The target was a Surface-adhesin protein E-like domain-containing protein from Cyanobacteriota, or possibly one domain of it: MNLIKYSAALLSSAVLLTANGAIAQSAQWTRITENSVKDRFFVDASSVQRNGSIVWYWEYREFPEANNALLDVKVDQPVHGAVMRWSADCSNGSQRLRKVNAYTTNRKLIQKFDYGNDGMLIQPKAGSSTRKVMEYVCQLPQKR

The starting binder was an antibody Fv: VH: QVQLLESGAVLARPGTSVKISCKASGFTFTDLNIHWVKQRPGQGLEWIGGNNESEGYMMYDPKFQGRVTITADTSTSTVFMELSSLRSEDTAVYYCARWEDGTLDYWGQGTLVTVSS VL: DIQMTQSPSSLSASVGDRVTITCKASQDVYKYLSWYQQKPEKAPKSLIYYADNLEDGVPSRFSGSGSGTDYTLTISSLQPEDFATYYCLQARYFPLTFGGGTKVEIK

Predicted starting complex, target first:
Amino acid sequence: MNLIKYSAALLSSAVLLTANGAIAQSAQWTRITENSVKDRFFVDASSVQRNGSIVWYWEYREFPEANNALLDVKVDQPVHGAVMRWSADCSNGSQRLRKVNAYTTNRKLIQKFDYGNDGMLIQPKAGSSTRKVMEYVCQLPQKR
Amino acid sequence: QVQLLESGAVLARPGTSVKISCKASGFTFTDLNIHWVKQRPGQGLEWIGGNNESEGYMMYDPKFQGRVTITADTSTSTVFMELSSLRSEDTAVYYCARWEDGTLDYWGQGTLVTVSS
Amino acid sequence: DIQMTQSPSSLSASVGDRVTITCKASQDVYKYLSWYQQKPEKAPKSLIYYADNLEDGVPSRFSGSGSGTDYTLTISSLQPEDFATYYCLQARYFPLTFGGGTKVEIK
Repeated sequence: MNLIKYSAALLSSAVLLTANGAIAQSAQWTRITENSVKDRFFVDASSVQRNGSIVWYWEYREFPEANNALLDVKVDQPVHGAVMRWSADCSNGSQRLRKVNAYTTNRKLIQKFDYGNDGMLIQPKAGSSTRKVMEYVCQLPQKR
Repeated sequence: QVQLLESGAVLARPGTSVKISCKASGFTFTDLNIHWVKQRPGQGLEWIGGNNESEGYMMYDPKFQGRVTITADTSTSTVFMELSSLRSEDTAVYYCARWEDGTLDYWGQGTLVTVSS
Repeated sequence: DIQMTQSPSSLSASVGDRVTITCKASQDVYKYLSWYQQKPEKAPKSLIYYADNLEDGVPSRFSGSGSGTDYTLTISSLQPEDFATYYCLQARYFPLTFGGGTKVEIK
């Protein structure tokens, strides 16, 4: 009997939403976790950039039901996907939202948000999906 | 109907901590997104921070980070704000308010905290 | 931080007057701006969200307008119960920032 390998990377390699030209590839998305309402959380591990305890990374989230509450601001269409840029401080467990590209179910871009240094600074709760993603990127081996 | 009920007034000494509660009714736990606003006597409104229970995080104005902790008890639909290392300038009314679609649409009655020696 | 400059800081007007209060943001807030009314000794009350949408139960004499950096709250015919302080809040950028407030006094 052939065993089918279960890999988040294989599932994440299908047609992917592009953020900002810099992450327009499919094979780099690693599925990290799924929450109780079946939102899926992915990271582009190849795009992770380190500067000391600070890690910059791209996250993709996929929402089976619309999640406009993801944004602290109103968006006029149902949000079913988001590509997000974060900077995480692995020494204290905080992270800052840098960019969001919000998408419909048909992967049509709704709106781009560029927060720069004025993005939301959050403290993900232990055990949350947001925390699991940050822990994953903070634990990646440092490459030279 | 959405209601936010805050805990009662507090008299505290400098250097101690205070923990204020905000009990929500009229909406579900996944909508328990409560922000906190400070108002010193005769002064304007100042945003402190908030929680987002559906997304699993807290956020704080950097001016308060390190002294403020926001927590939630989902079983009682209650959000708490704890402010530590109290100073005289922390004397203020502290409001909780529901965060919805980029606005603070329902407000608690406010909790007066008085810090005096 | 986004600076919210609210003008005037206070005003006196008669019942029936048209009152205009402005908020200027230090950069574009993309209509993520809300208005609040606070009566003495009371909690603030939400009036306007997303620059120009009236909250349920707010009298139609209140209206909001603006885009970019410039936003306005208008009371078309001031009533005695409108004696209050009015605040704007920008919600586009972190941290969230209020305007300094406008105290409206009835003559």

The site centred on target residues Asp118 to Lys125, held by CDR-H2 and CDR-L3 through backbone hydrogen bonds and side-chain packing. CDR-H2 also reached Arg61, CDR-H3 met Asp72, and CDR-L1 met Lys74. Binder residues are marked VH or VL, unmarked residues belong to the target, and numbering is sequential along each chain. All structures and effects on binding were predicted computationally, not measured in a laboratory.

## Design 1

VH G56P with VL A91T and VL F94I ranked far worse than the starting Fv, which remained the current lead. VH Gly56 had formed a backbone hydrogen bond with Lys125, and VL Phe94 had covered Gly119 to Leu121. No reliable pose emerged. Proline restricts the backbone and may have disrupted the Lys125 pairing, but its effect was not isolated.

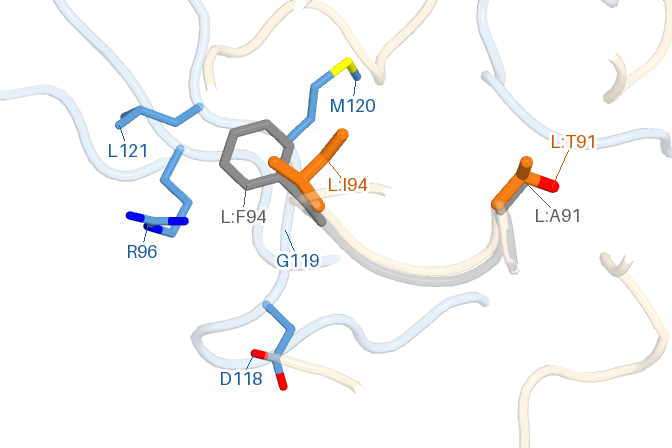
VL F94I and VL A91T overlaid on the earlier pose near Asp118 to Leu121, with old side chains gray, new ones orange and target residues blue. Dashes in these pictures mark polar contacts in a single prediction; the description keeps to bonds found in a majority of the models.

## Design 2

Combining VH N52W, VH E53K and VL R92W was predicted to be very harmful. VH Glu53 had formed a salt bridge with Lys125, and VL Arg92 had rested against Phe113, while VH Asn52 had no stable contact. The variant could not be placed with confidence, perhaps because of repulsion from Lys125 or the added tryptophan bulk.

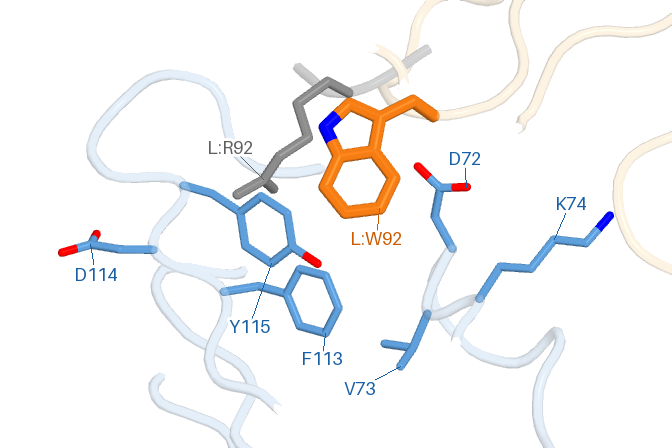
VL R92W near Phe113, Tyr115 and Lys74.

## Design 3

VH N52S, VH Y57W and VL F94L together were expected to reduce affinity sharply. VH Tyr57 and VL Phe94 had both packed against Met120. Resizing both may have spoiled that fit, although the new binding mode was too uncertain to tell.

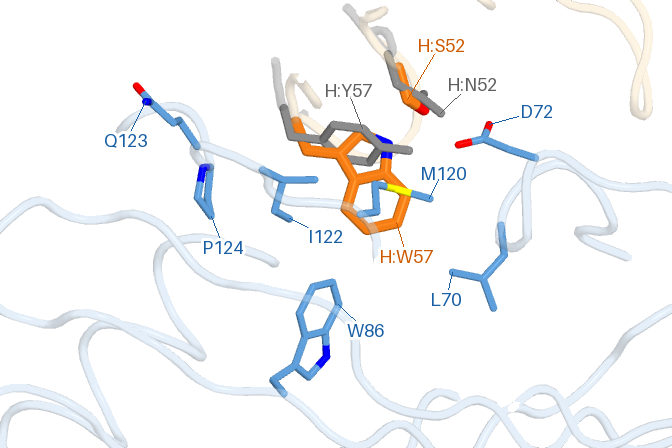
VH Y57W and VH N52S near Leu70, Met120 and Ile122.

## Design 4

VL Y93L alone ranked far worse. The tyrosine had lain against Tyr115 and Asp118, and with leucine no convincing complex formed. This surface probably needed the flat ring, its hydroxyl or both.

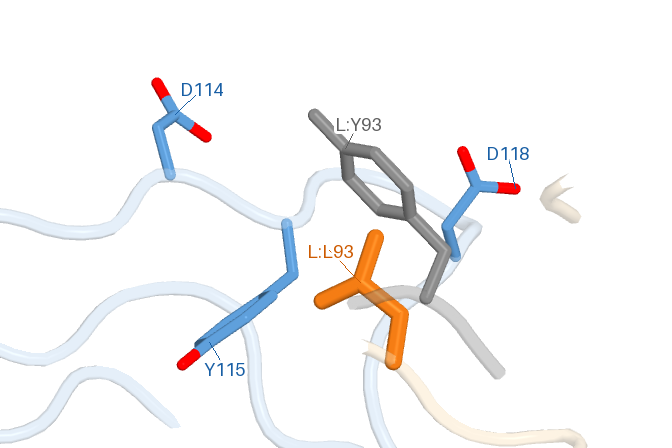
VL Y93L beside Tyr115 and Asp118.

## Design 5

A large reduction in affinity was expected from VH Y57V, VL Y32P and VL F94V. These removed the aromatic rings lying against Ile122, Lys74 and Met120, along with the hydrogen bond from VL Tyr32 to the Lys74 backbone. The pose became uncertain, and no individual mutation could be blamed.

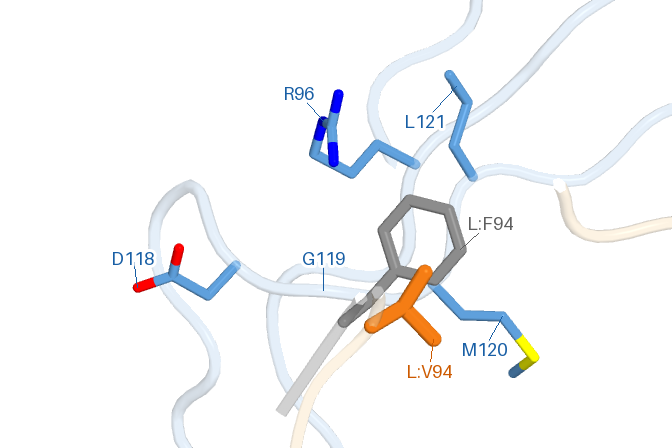
VL F94V overlaid on the earlier pose beside Asp118 to Leu121.

## Design 6

VH E55R, VL A91W and VL R92K were predicted to be strongly harmful as a set. VH Glu55 had made a salt bridge with Arg61, hydrogen-bonded to Asn67 and touched Leu70. An arginine there would plausibly repel Arg61, but there was no dependable structure, and the VL mutations may have contributed.

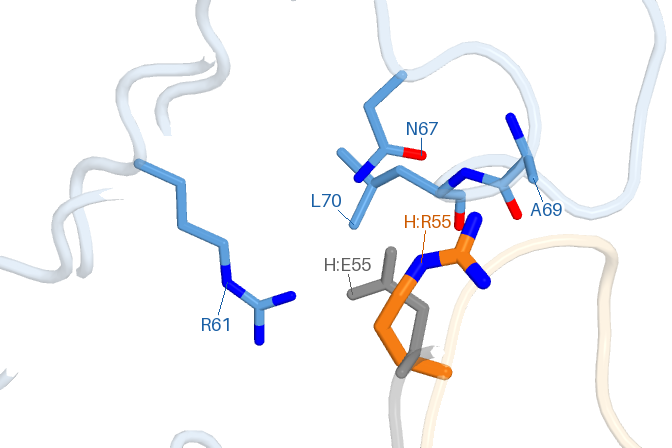
VH E55R overlaid on the earlier pose near Arg61, Asn67 and Leu70.

## Design 7

VL F94Q was predicted to be harmless, ranking about level with the current lead, and was not kept. Glutamine preserved the backbone bond to Asp118 and the Met120 contact, exchanging packing on Gly119 and Leu121 for a hydrogen bond to the Leu121 backbone. Elsewhere, VL Arg92 gained contact with Tyr115, and VH Met59 lost Ile122. The polar bond may have offset the lost packing.

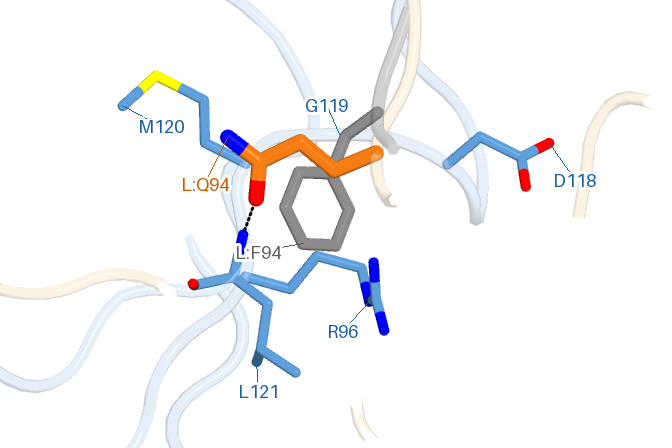
VL F94Q beside Asp118, Met120 and Leu121.

## Design 8

With VH Y57K, the Fv ranked far worse. Tyrosine had covered Met120 and Ile122, whereas lysine yielded no trustworthy pose. A flexible, charged side chain was probably a poor match for this hydrophobic patch.

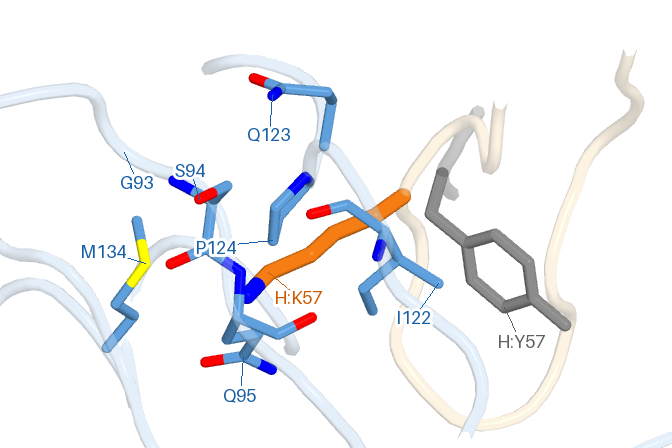
VH Y57K overlaid on the earlier pose near Ile122 to Pro124.

## Design 9

VL Y32R, VL A91I and VL Y93F were expected to reduce affinity greatly. They put a positive charge where tyrosine had met Lys74, enlarged a residue without stable target contact, and removed the hydroxyl near Tyr115 and Asp118. With the complex unresolved, these possible causes could not be separated.

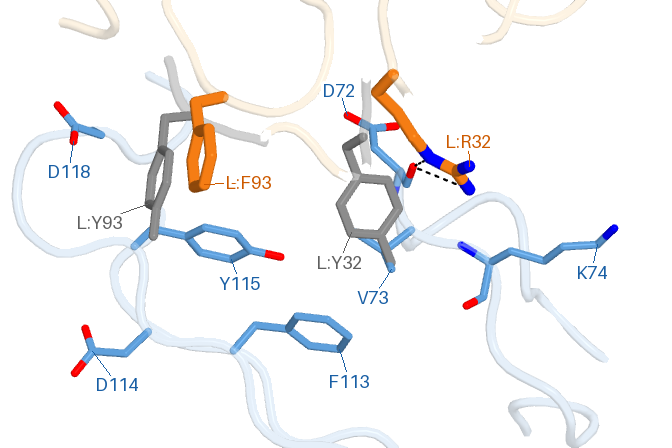
VL Y32R and VL Y93F near Lys74, Tyr115 and Asp118.

## Design 10

The single mutation VH G56L was predicted to be very harmful. Glycine had paired with the Lys125 backbone, and the leucine variant had no well-defined binding mode. Such a close approach may leave no room for a side chain, or require a conformation that favors glycine. Either would also fit the proline result in design 1.

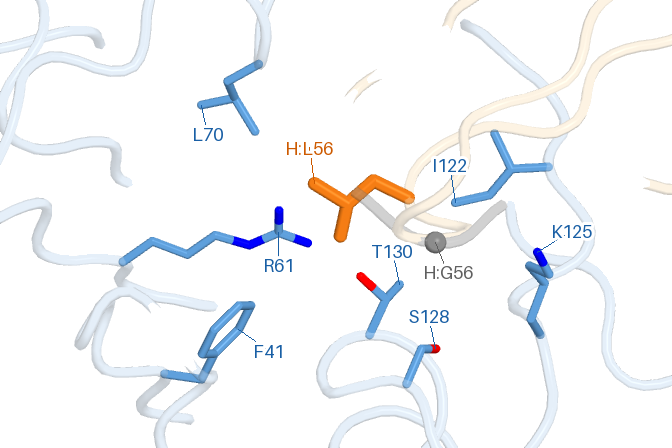
VH G56L overlaid on the earlier pose near Lys125, Ser128 and Thr130.

## Design 11

VH E55D, VH Y57F and VL F94I ranked far worse together. Although chemically mild, they shortened the acid that had reached Arg61, removed a hydroxyl near Ile122 and placed a branched side chain by Met120. No reliable contacts were available to show which mattered.

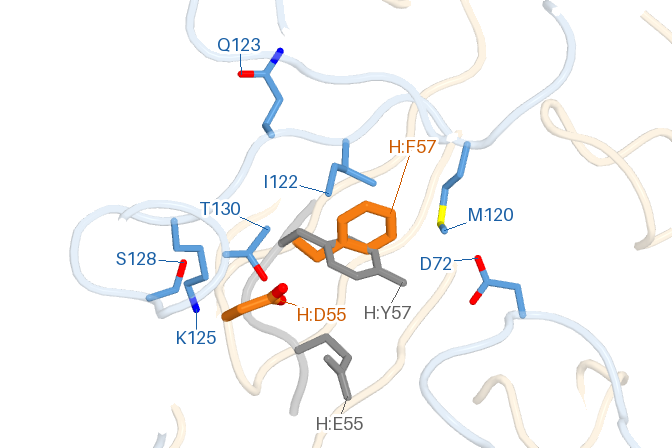
VH Y57F and VH E55D overlaid on the earlier pose near Met120, Ile122 and Thr130.

## Design 12

VH M58V ranked better and became the current lead. Valine retained the backbone hydrogen bond with Gln123 but, in this model, lost methionine's packing against Gln123 and Lys125. The contacts did not explain the gain, though valine's preference for an extended backbone may have steadied the pairing.

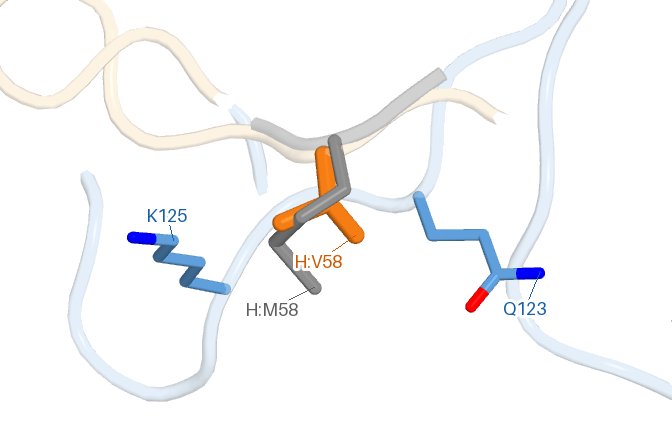
VH M58V beside Gln123 and Lys125.

## Design 13

Adding VH G102L was expected to enhance affinity greatly, and it was carried forward. Glycine's backbone hydrogen bond with Asp72 gave way to leucine packing against Asp72 and Lys74. VH Glu55 traded its Arg61 salt bridge for a hydrogen bond to the Leu71 backbone, and VL Tyr32 lost contact with Val73. The surface buried by leucine probably outweighed these losses.

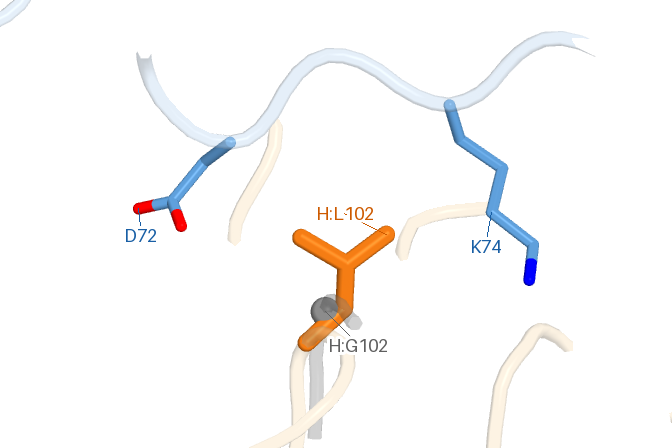
VH G102L beside Asp72 and Lys74.

## Design 14

VH S54F, VH L104F and VL L96K were jointly predicted to be helpful, and all entered the current lead. None of the replaced residues had made stable target contact. VH Phe54 now lay against hydrophobic Val37 and VL Lys96 formed a salt bridge with Asp72, while VH Phe104 still had no steady target partner. VH Asn51 gained a hydrogen bond to Lys125, and VH Glu55 returned from Leu71 to Arg61. The new contacts plausibly helped, but no mutation was tested alone.

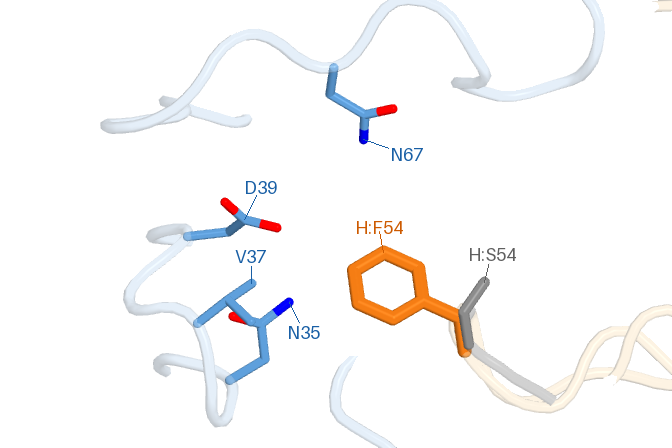
VH S54F near Asn35, Val37 and Asp39.

## Design 15

VH F54I, VH E55S and VL Y50D ranked far worse than the current lead and were discarded. VH Ile54 lost Val37 and only grazed Asn35. VH Ser55 kept a backbone hydrogen bond to Thr130 but lost the Arg61 salt bridge. VL Asp50 maintained tyrosine's packing against Lys74 and added a salt bridge to it. The VH losses may have dominated, though removing the VL ring could also have been costly.

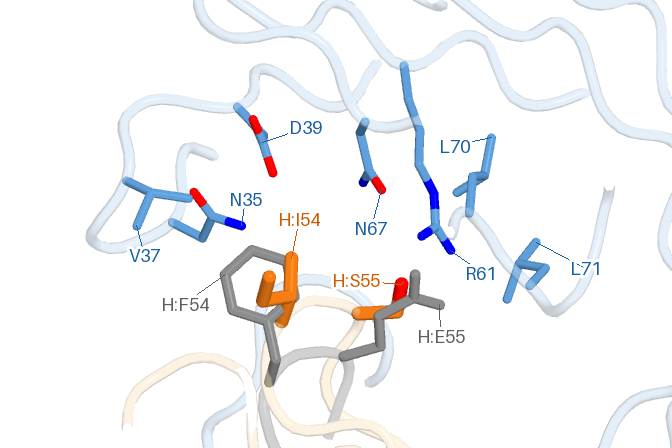
VH E55S and VH F54I near Asn35, Val37 and Arg61.

## Final design and target preferences

Design 14 was the best overall and ranked far better than the start. It carried VH S54F, VH M58V, VH G102L, VH L104F and VL L96K, and its interface was modelled with confidence.

Its sequence was: VH: QVQLLESGAVLARPGTSVKISCKASGFTFTDLNIHWVKQRPGQGLEWIGGNNEFEGYVMYDPKFQGRVTITADTSTSTVFMELSSLRSEDTAVYYCARWEDLTFDYWGQGTLVTVSS VL: DIQMTQSPSSLSASVGDRVTITCKASQDVYKYLSWYQQKPEKAPKSLIYYADNLEDGVPSRFSGSGSGTDYTLTISSLQPEDFATYYCLQARYFPKTFGGGTKVEIK

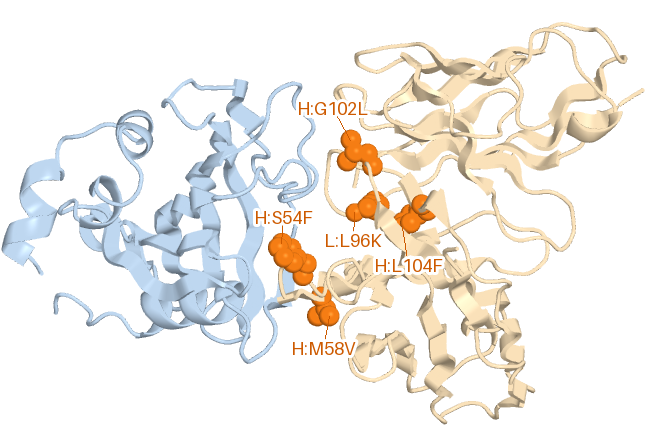
The final complex, with the target pale blue, the binder pale orange and side chains that differ from the start as orange spheres.

The predictions favored backbone pairing with Lys125, Gln123 and Asp118, supplied by glycine at VH 56, valine at VH 58 and either phenylalanine or glutamine at VL 94. Around this core they favored tyrosines: VH Tyr57 on Met120 and Ile122, VL Tyr93 on Tyr115 and, less certainly, VL Tyr32 on Lys74.

The clearest predicted gain came from leucine at VH 102 covering Asp72 and Lys74. Evidence from combined mutations also supported an aromatic ring at VH 54 for Val37, a positive charge at VL 96 for Asp72, and glutamates at VH 53 and VH 55 for Lys125 and Arg61, although design 13 improved without the Arg61 bridge. The predictions argued most directly against bulk at VH 56, lysine at VH 57 and leucine at VL 93, and more tentatively against positive charges facing the target's basic residues.